# Side-chain swaps in a nanobody against a cyclophilin-like protein

Target, a cyclophilin-like domain-containing protein from Actinomycetes (possibly a single domain): MAPTEHGRTTRIRVRAEGVVLLGRLDDNPAARALVEQLPVTLTFRHFNAAELISPLHRPLPMAGMPAGADPSPQDIGYYAPSRDLVFYYGDVGFWNGIAILGSFESDLAALAHHDGDVTATVELMQ

Starting nanobody: DVQLQESGGGLVQAGGSLRLSCAASGSVSRIQLMGWWRQAPGKEREFVARITKKGGTDLADSVKGRFTISIDSAENTLALQMNRLKPEDTAVYYCFANGEELYWGQGTQVTVSS

Predicted structure:
């Protein structure tokens, strides 16, 4: 298949505050480990005016992942030093310790503009 | 590369205060974030507080309202003011920096007696 294994990425749903966002997780070691923890309900806090972050209960493996990344808005990431699942809504530049797990298909602005912490359930769409 | 040296740990009674410091030296111009993690006996290392080069701060829920993080960027010295300490805050506290690589200090012991 021309789109490679990317066409077999895992589809997810994030439900929060009356909003449902759709996204996908890439086929990489850290993203596969996240899938094994789903569904998960986490409370996300804003950080750095660009990120919604919440620590995962279990760390994701970084073996097989680049040392860092430069996430784009709409990316779903993981910040290994603090074990945070991250929804990026702004530019942060390159950081060591970031793994990109996938991206939102829905516009993340609905959650990014929410005032205060956001409790969200992340789950597989099948 | 970057060397991190912690100081200020010790023994304190519950309700007391301590101030930790971490001096960063070496190739510090590329540090984007500094922070504090801690590890209690038999537990995994956990996030406590962090501050970005632009001054954004973040604290773990368990320490919000009790701990304050600050940095003197001219001296590359990170501080953690710890007030209203609880026995549950007993741990080795590690300074952390994210720059050209991830850097960890050797740790400083904080013991809070009841």
């Amino acid at each position: 298949m021309a789109p490679t294994e990317h066409g077999r990425t895992t589809r997810i749903r994030v439900r929060a505050e009356g909003v449902v966002l759709l996204g996908r997780l890439d086929d990489n070691p850290a993203a596969r480990a996240l899938v094994e923890q789903l569904p998960v309900t986490l409370t996300f806090r804003h950080f750095n005016a660009a990120e919604l972050i919440s620590p995962l209960h279990r760390p994701l493996p970084m073996a097989g992942m680049p040392a860092g990344a430069d996430p784009s808005p709409q990316d779903i990431g993981y910040y290994a030093p603090s074990r945070d699942l991250v929804f990026y809504y702004g530019d942060v530049g390159f950081w060591n310790g970031i793994a990109i797990l996938g991206s939102f298909e829905s516009d993340l602005a609905a959650l990014a503009h929410h005032d205060g912490d956001v409790t969200a359930t992340v789950e597989l769409m099948q | 590369d970057v060397q991190l040296q912690e100081s200020g740990g010790g023994l304190v009674q519950a309700g007391g205060s301590l101030r930790l410091s971490c001096a960063a030296s070496g190739s510090v111009s590329r540090i984007q974030l500094m922070g504090w993690w801690r590890q209690a006996p038999g537990k995994e290392r956990e996030f406590v507080a962090r501050i970005t080069k632009k001054g954004g701060t973040d604290l773990a829920d368990s320490v919000k309202g009790r701990f304050t993080i600050s940095i003197d960027s001219a001296e590359n010295t990170l501080a953690l003011q710890m007030n209203r300490l609880k026995p549950e805050d007993t741990a080795v506290y590690y300074c952390f920096a994210n720059g050209e690589e991830l850097y960890w200090g050797q740790g400083t012991q904080v013991t809070v007696s009841s």

The target site combined aromatic residues (Phe47, Tyr79, Phe94, Trp95), a Pro81–Ser82 helical turn, loop residues Asn48, Asn96 and Gly97, and charged Arg45, Arg83 and Asp84. All structures and binding effects here were computed, not measured.

Numbering is sequential along each chain, and residues are the nanobody's unless marked as the target's. Each variant was built on and compared with the running best, which stayed in place unless a replacement is stated.

## Glycine 56 to alanine, glutamate 101 to alanine

Gly56 in CDR2 had no steady contact, and Glu101 in CDR3 only grazed target Asn96. The pair was predicted to improve binding and became the running best. Ala56 brushed target Phe47 and Asn48, while Ala101 still grazed target Asn96. Such faint contacts hardly explained the gain.

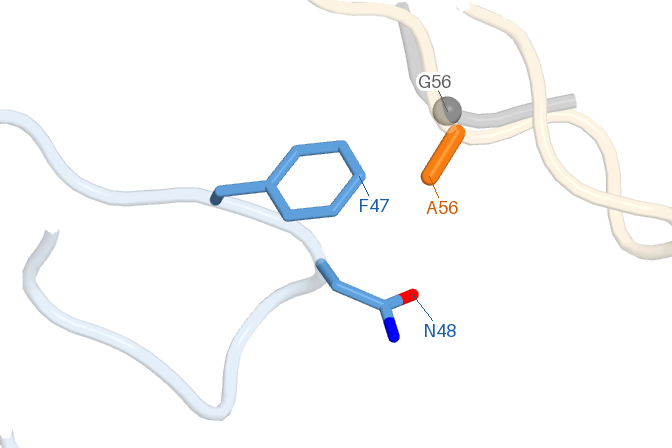
Glycine 56 to alanine near target Phe47 and Asn48, with old side chains gray, new ones orange and target residues blue. Each close-up shows one of several predicted models, with close polar atoms joined by dashes; a bond that most other predictions lack is treated as absent in the text.

## Phenylalanine 96 to tryptophan, glutamate 100 to glutamine

In CDR3, Phe96 packed against target Pro81, and Glu100's backbone hydrogen-bonded to target Asn96. The swaps were predicted to impair binding severely. No reliable complex emerged. Aromatic rings stack well on proline, but tryptophan may have fitted this spot poorly.

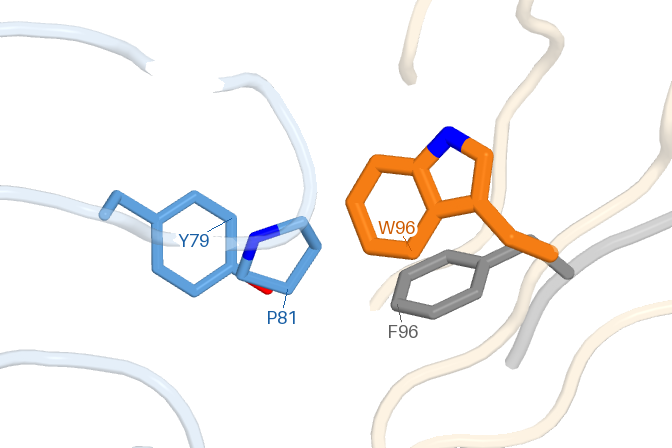
Phenylalanine 96 to tryptophan beside target Tyr79 and Pro81.

## Glycine 99 to arginine, glutamate 100 to leucine

Both original residues bonded to target Asn96 through their backbones. This variant was predicted to impair binding greatly, and its placement was uncertain. Backbone bonds depend on loop shape, which losing a flexible glycine might have disturbed.

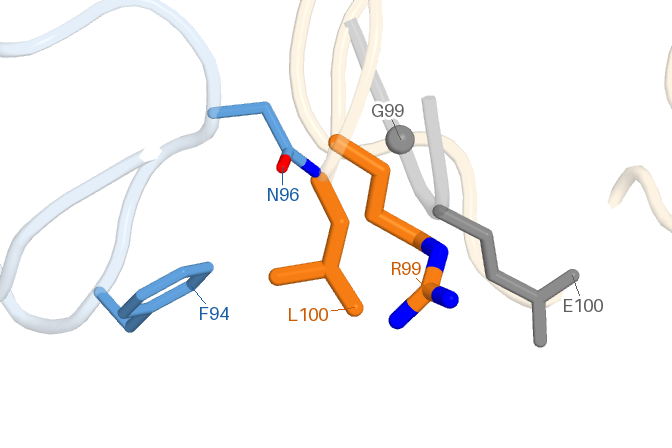
Glycine 99 to arginine and glutamate 100 to leucine, overlaid on the earlier pose near target Phe94 and Asn96.

## Alanine 56 to proline, phenylalanine 96 to methionine, asparagine 98 to threonine

Ala56 brushed target Phe47 and Asn48, and Phe96 covered target Pro81. Asn98 hydrogen-bonded to the target's Tyr79 and Asn96 backbone and touched its Trp95. Together the swaps were predicted to impair binding sharply. Without a dependable pose, the cause could not be separated among them.

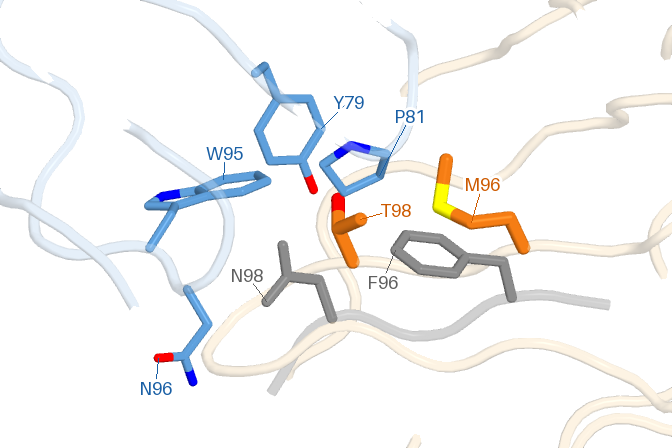
Asparagine 98 to threonine and phenylalanine 96 to methionine near target Tyr79, Pro81, Trp95 and Asn96.

## Leucine 33 to isoleucine, phenylalanine 96 to tyrosine

Leu33 in CDR1 rested on target Trp95, and Phe96 on target Pro81. These swaps were predicted to impair binding heavily, leaving no credible pose. Either isoleucine's earlier branch point or tyrosine's hydroxyl may have upset a close fit.

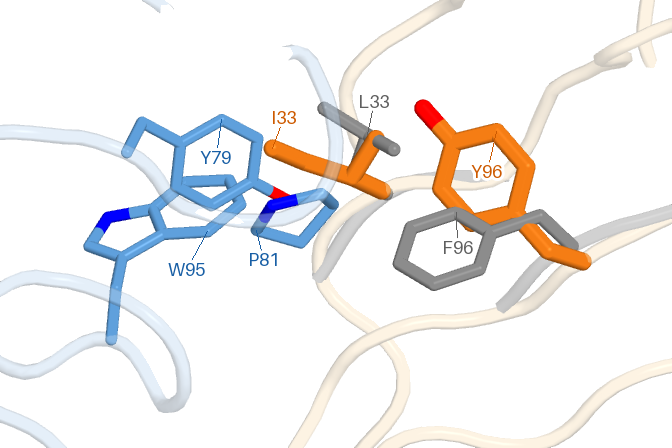
Leucine 33 to isoleucine and phenylalanine 96 to tyrosine, overlaid on the earlier pose near target Tyr79, Pro81 and Trp95.

## Threonine 52 to isoleucine, glutamate 100 to serine

Thr52 in CDR2 lay against target Phe47, and Glu100 bonded to target Asn96. Predicted binding was essentially unchanged. Ile52 also reached target Asn48, but Arg50 lost its packing on target Phe47. Ser100 kept the backbone bond, suggesting that glutamate's side chain was dispensable.

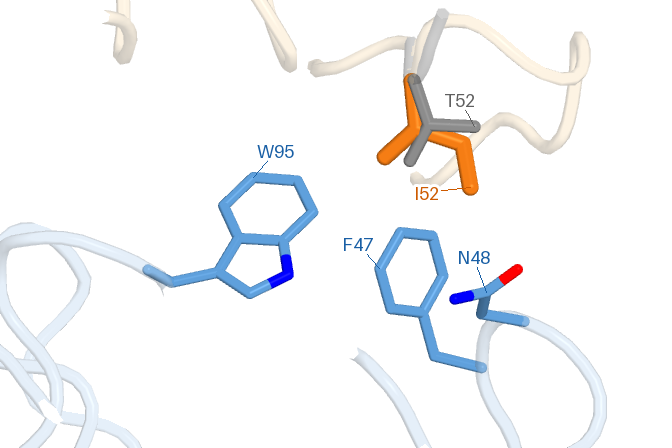
Threonine 52 to isoleucine among target Phe47, Asn48 and Trp95.

## Asparagine 98 to glycine, glycine 99 to asparagine

Asn98 linked target Tyr79, Trp95 and Asn96, while Gly99's backbone bonded to target Asn96. Exchanging them was predicted to impair binding severely. The complex could not be placed reliably; the polar group probably could not do its job one position along.

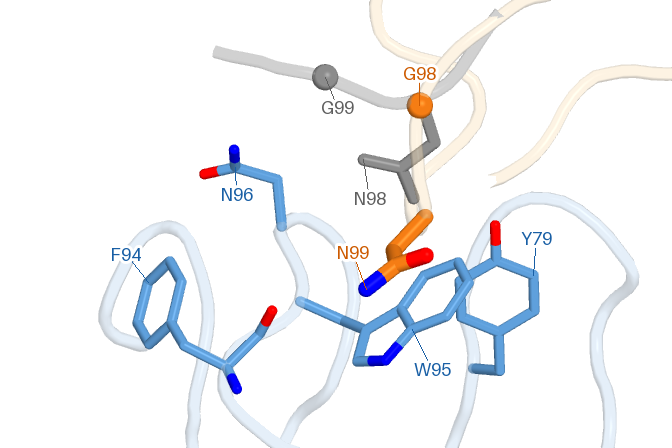
Asparagine 98 to glycine and glycine 99 to asparagine, overlaid on the earlier pose near target Tyr79, Trp95 and Asn96.

## Glutamine 32 to phenylalanine, threonine 52 to isoleucine

Gln32 in CDR1 hydrogen-bonded to the target's Phe94 backbone and leaned on its Trp95; Thr52 met target Phe47. The combination was predicted to impair binding greatly, with no trustworthy pose. Ile52 had been tolerated earlier, so suspicion fell on Phe32, whose ring cannot replace that hydrogen bond.

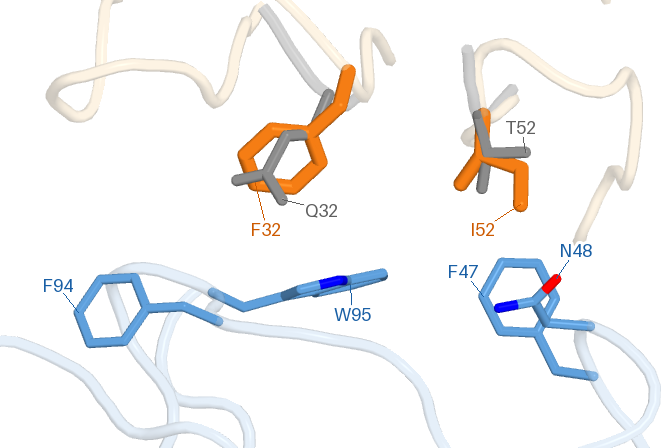
Glutamine 32 to phenylalanine and threonine 52 to isoleucine near target Phe47, Asn48, Phe94 and Trp95.

## Phenylalanine 96 to tyrosine, asparagine 98 to glycine

Phe96 sat on target Pro81, and Asn98 bonded to target Tyr79 and Asn96. The variant was predicted to impair binding sharply and gave no convincing complex. Both swaps had appeared in unfavorable pairs, so either could have been responsible.

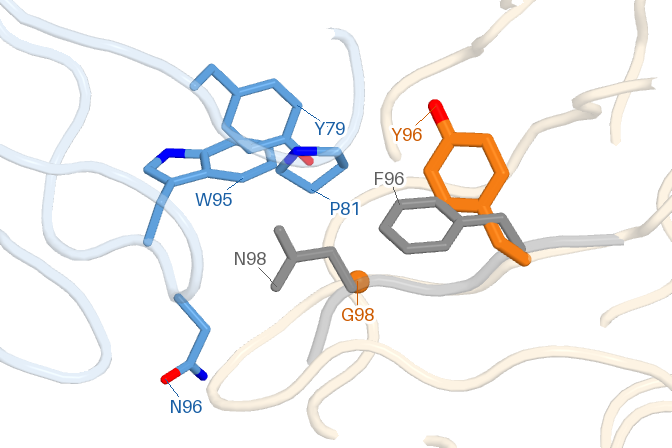
Phenylalanine 96 to tyrosine and asparagine 98 to glycine, overlaid on the earlier pose near target Tyr79, Pro81 and Asn96.

## Aspartate 58 to glutamine, leucine 59 to glutamine, leucine 102 to valine

In CDR2, Asp58 salt-bridged target Arg45 and touched target Phe47, while Leu59 skimmed that arginine. Leu102 in CDR3 covered target Pro81 and Asn96. The trio was predicted to impair binding heavily.

Gln58 traded the salt bridge for a hydrogen bond to target Asp84, Gln59 made no steady contact, and the shorter Val102 lost target Pro81. Gln32 and Trp37 also lost their bonds to the target backbone. New contacts elsewhere apparently could not compensate.

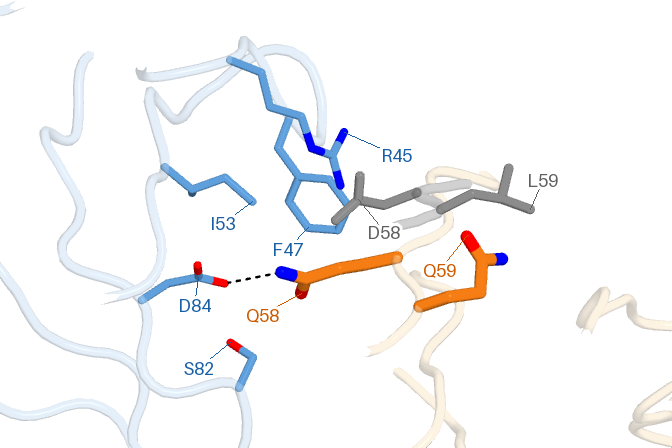
Aspartate 58 and leucine 59 to glutamine near target Arg45, Phe47 and Asp84.

## Arginine 50 to lysine, phenylalanine 96 to tryptophan

Arg50 in CDR2 salt-bridged the target's Asp84, hydrogen-bonded to its Ser82 and touched its Phe47, close to its like-charged Arg45. Phe96 met target Pro81. The swaps were predicted to impair binding greatly.

Lys50 kept both polar links, and both new residues reached target Tyr79. However, Gln32 lost its hydrogen bond and Asp58 sat near the like-charged target Asp84, suggesting an unfavorable shift of the interface.

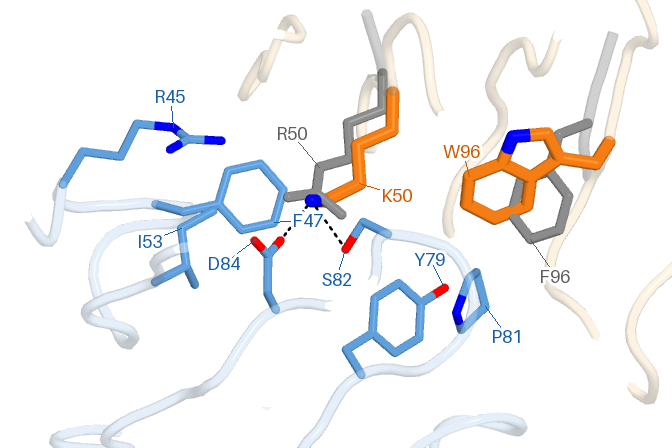
Arginine 50 to lysine and phenylalanine 96 to tryptophan near target Tyr79, Pro81, Ser82 and Asp84.

## Phenylalanine 96 to leucine, glycine 99 to lysine

Phe96 packed on target Pro81, and Gly99 bonded to target Asn96. This pair was predicted to impair binding severely. Lys99 preserved the backbone bond, but Leu96 scarcely reached the proline, and Asp58 neared target Asp84. Lost ring packing was a plausible cause.

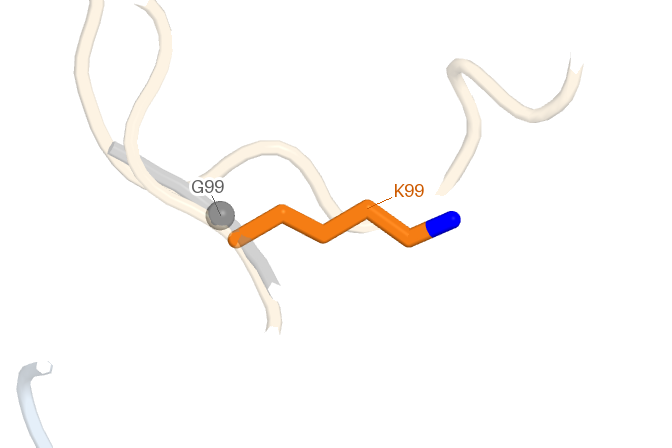
Glycine 99 to lysine, with no target residue close enough to be drawn.

## Leucine 33 to phenylalanine, alanine 101 to tryptophan

Leu33 contacted target Trp95, while Ala101 grazed target Asn96. Enlarging both was predicted to impair binding sharply. No dependable pose resulted, perhaps because one or both rigid rings lacked room.

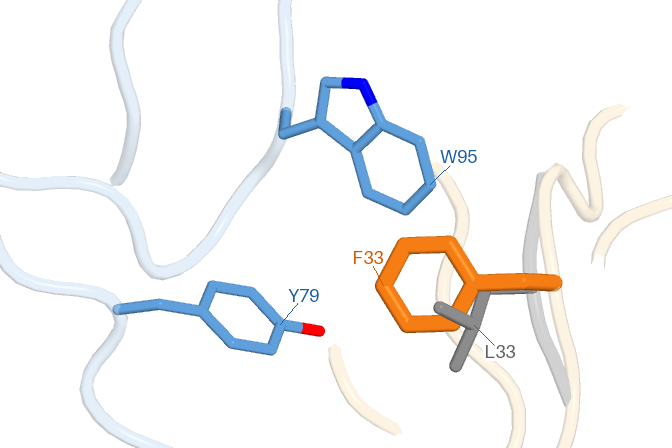
Leucine 33 to phenylalanine, overlaid on the earlier pose beside target Tyr79 and Trp95.

## Leucine 33 to phenylalanine, aspartate 58 to asparagine

Leu33 lay on target Trp95, and Asp58 paired with target Arg45. The variant was predicted to impair binding heavily, and its placement was doubtful. Neutral asparagine cannot form a salt bridge, though Phe33 was again a suspect.

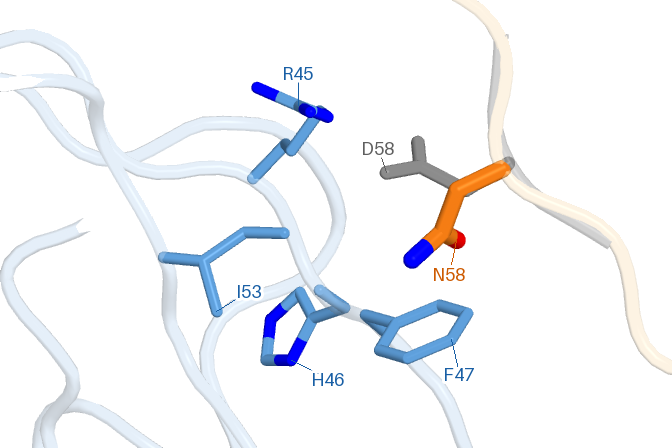
Aspartate 58 to asparagine, overlaid on the earlier pose near target Arg45 and Phe47.

## Leucine 33 to methionine, leucine 102 to phenylalanine

Leu33 touched target Trp95, and Leu102 touched target Pro81 and Asn96. The swaps were predicted to improve binding and were carried into the running best.

Both kept those contacts, with Met33 adding target Tyr79 and Phe102 adding target Gly97, although Glu44 lost its packing on target Arg83. Flexible methionine may have settled between the aromatic residues while the ring covered more surface; neither swap was tested alone.

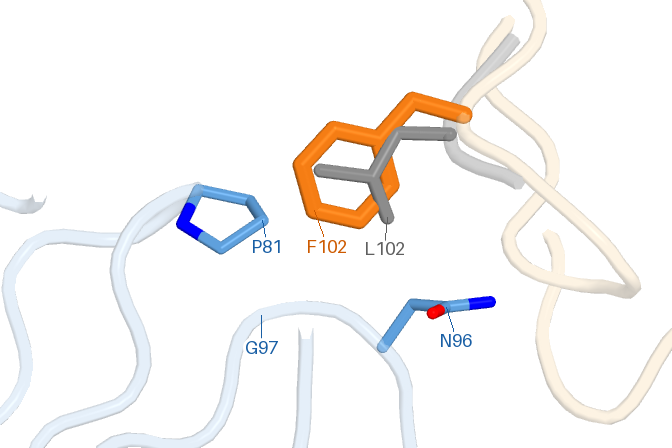
Leucine 102 to phenylalanine against target Pro81, Asn96 and Gly97.

## Threonine 57 to methionine, asparagine 98 to aspartate

Thr57 in CDR2 skimmed target Phe47, and Asn98 bonded to target Tyr79 and Asn96. The pair was predicted to leave binding about level. Met57 remained peripheral. Asp98 kept the tyrosine bond and now merely packed on target Asn96, suggesting that a similarly shaped hydrogen-bond acceptor sufficed.

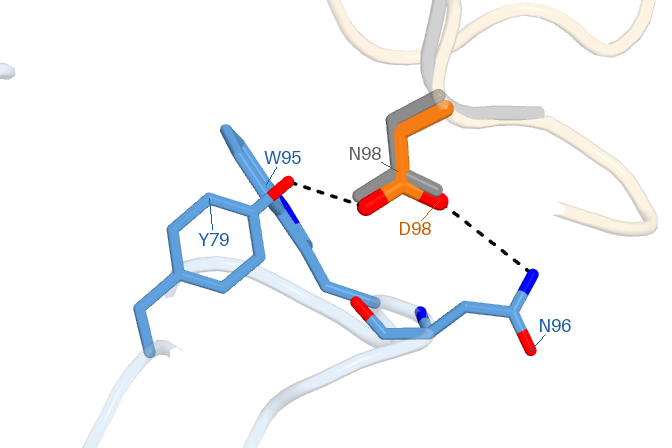
Asparagine 98 to aspartate near target Tyr79, Trp95 and Asn96.

## Asparagine 98 to leucine, alanine 101 to histidine

Asn98 hydrogen-bonded to target Tyr79 and Asn96, and Ala101 brushed the latter. These swaps were predicted to impair binding greatly, with no reliable complex. Leucine resembles asparagine in size but cannot make those bonds; histidine may also have contributed.

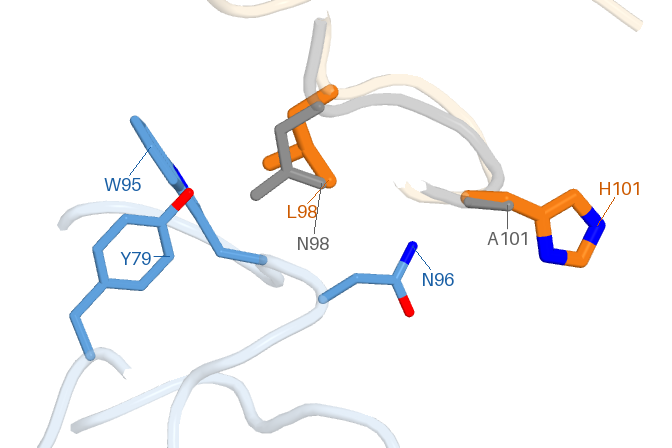
Asparagine 98 to leucine and alanine 101 to histidine, overlaid on the earlier pose near target Tyr79, Trp95 and Asn96.

## Threonine 52 to isoleucine, threonine 57 to methionine, leucine 59 to phenylalanine

Thr52 now contacted target Phe47 and Trp95, while Thr57 and Leu59 skimmed target Phe47 and Arg45, respectively. The trio was predicted to improve binding and became the running best.

Ile52 added target Asn48, Glu44 regained its packing on target Arg83, and Met57 and Phe59 stayed marginal. Isoleucine plausibly suited its aromatic neighbors, but it and Met57 had each appeared in neutral variants, so no single swap earned the credit.

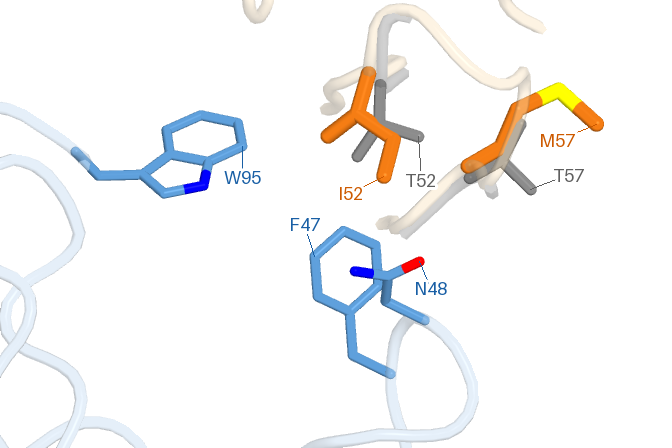
Threonine 52 to isoleucine and threonine 57 to methionine near target Phe47, Asn48 and Trp95.

## Glutamine 32 to tryptophan, lysine 54 to asparagine

Gln32 engaged target Phe94 and Trp95, and Lys54 in CDR2 hydrogen-bonded to target Asn48. The variant was predicted to impair binding severely. Asn54 kept its bond, but Trp32 made no steady contact, and packing by Met33 and Glu44 diminished. Losing the glutamine seemed the likelier cause.

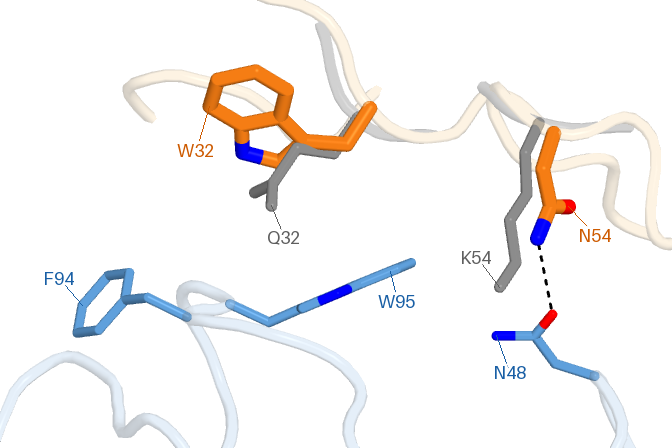
Glutamine 32 to tryptophan and lysine 54 to asparagine near target Asn48, Phe94 and Trp95.

## The resulting design and the target's preferences

The overall best carried Met33, Ile52, Ala56, Met57, Phe59, Ala101 and Phe102. It was predicted to improve binding greatly over the start, with a confidently modelled interface.

Final nanobody: DVQLQESGGGLVQAGGSLRLSCAASGSVSRIQMMGWWRQAPGKEREFVARIIKKGAMDFADSVKGRFTISIDSAENTLALQMNRLKPEDTAVYYCFANGEAFYWGQGTQVTVSS

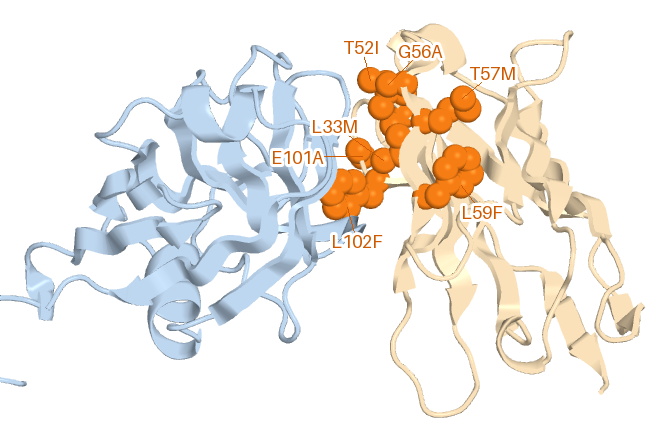
The final complex, with the target pale blue, the nanobody pale orange and changed side chains as orange spheres.

The predictions favored nonpolar packing around preserved polar anchors. Target Pro81 suited aromatic cover from Phe96 and Phe102, with framework Trp37 bonding to its backbone. Target Tyr79 and Trp95 suited flexible Met33, and target Phe47 accommodated Ile52.

The favored anchors were Gln32 to the target's Phe94 backbone, asparagine or aspartate at 98 to its Tyr79, and the backbone of residues 99 and 100 to its Asn96. Complementary charges paired Asp58 with target Arg45, Arg50 with target Asp84, and Glu44 with target Arg83.

Since swaps always came in groups, the cautions are provisional. The predictions argued against replacing Phe96 or Gly99, placing rings at 32 or 33, neutralizing Asp58, and putting anything but asparagine or aspartate at 98.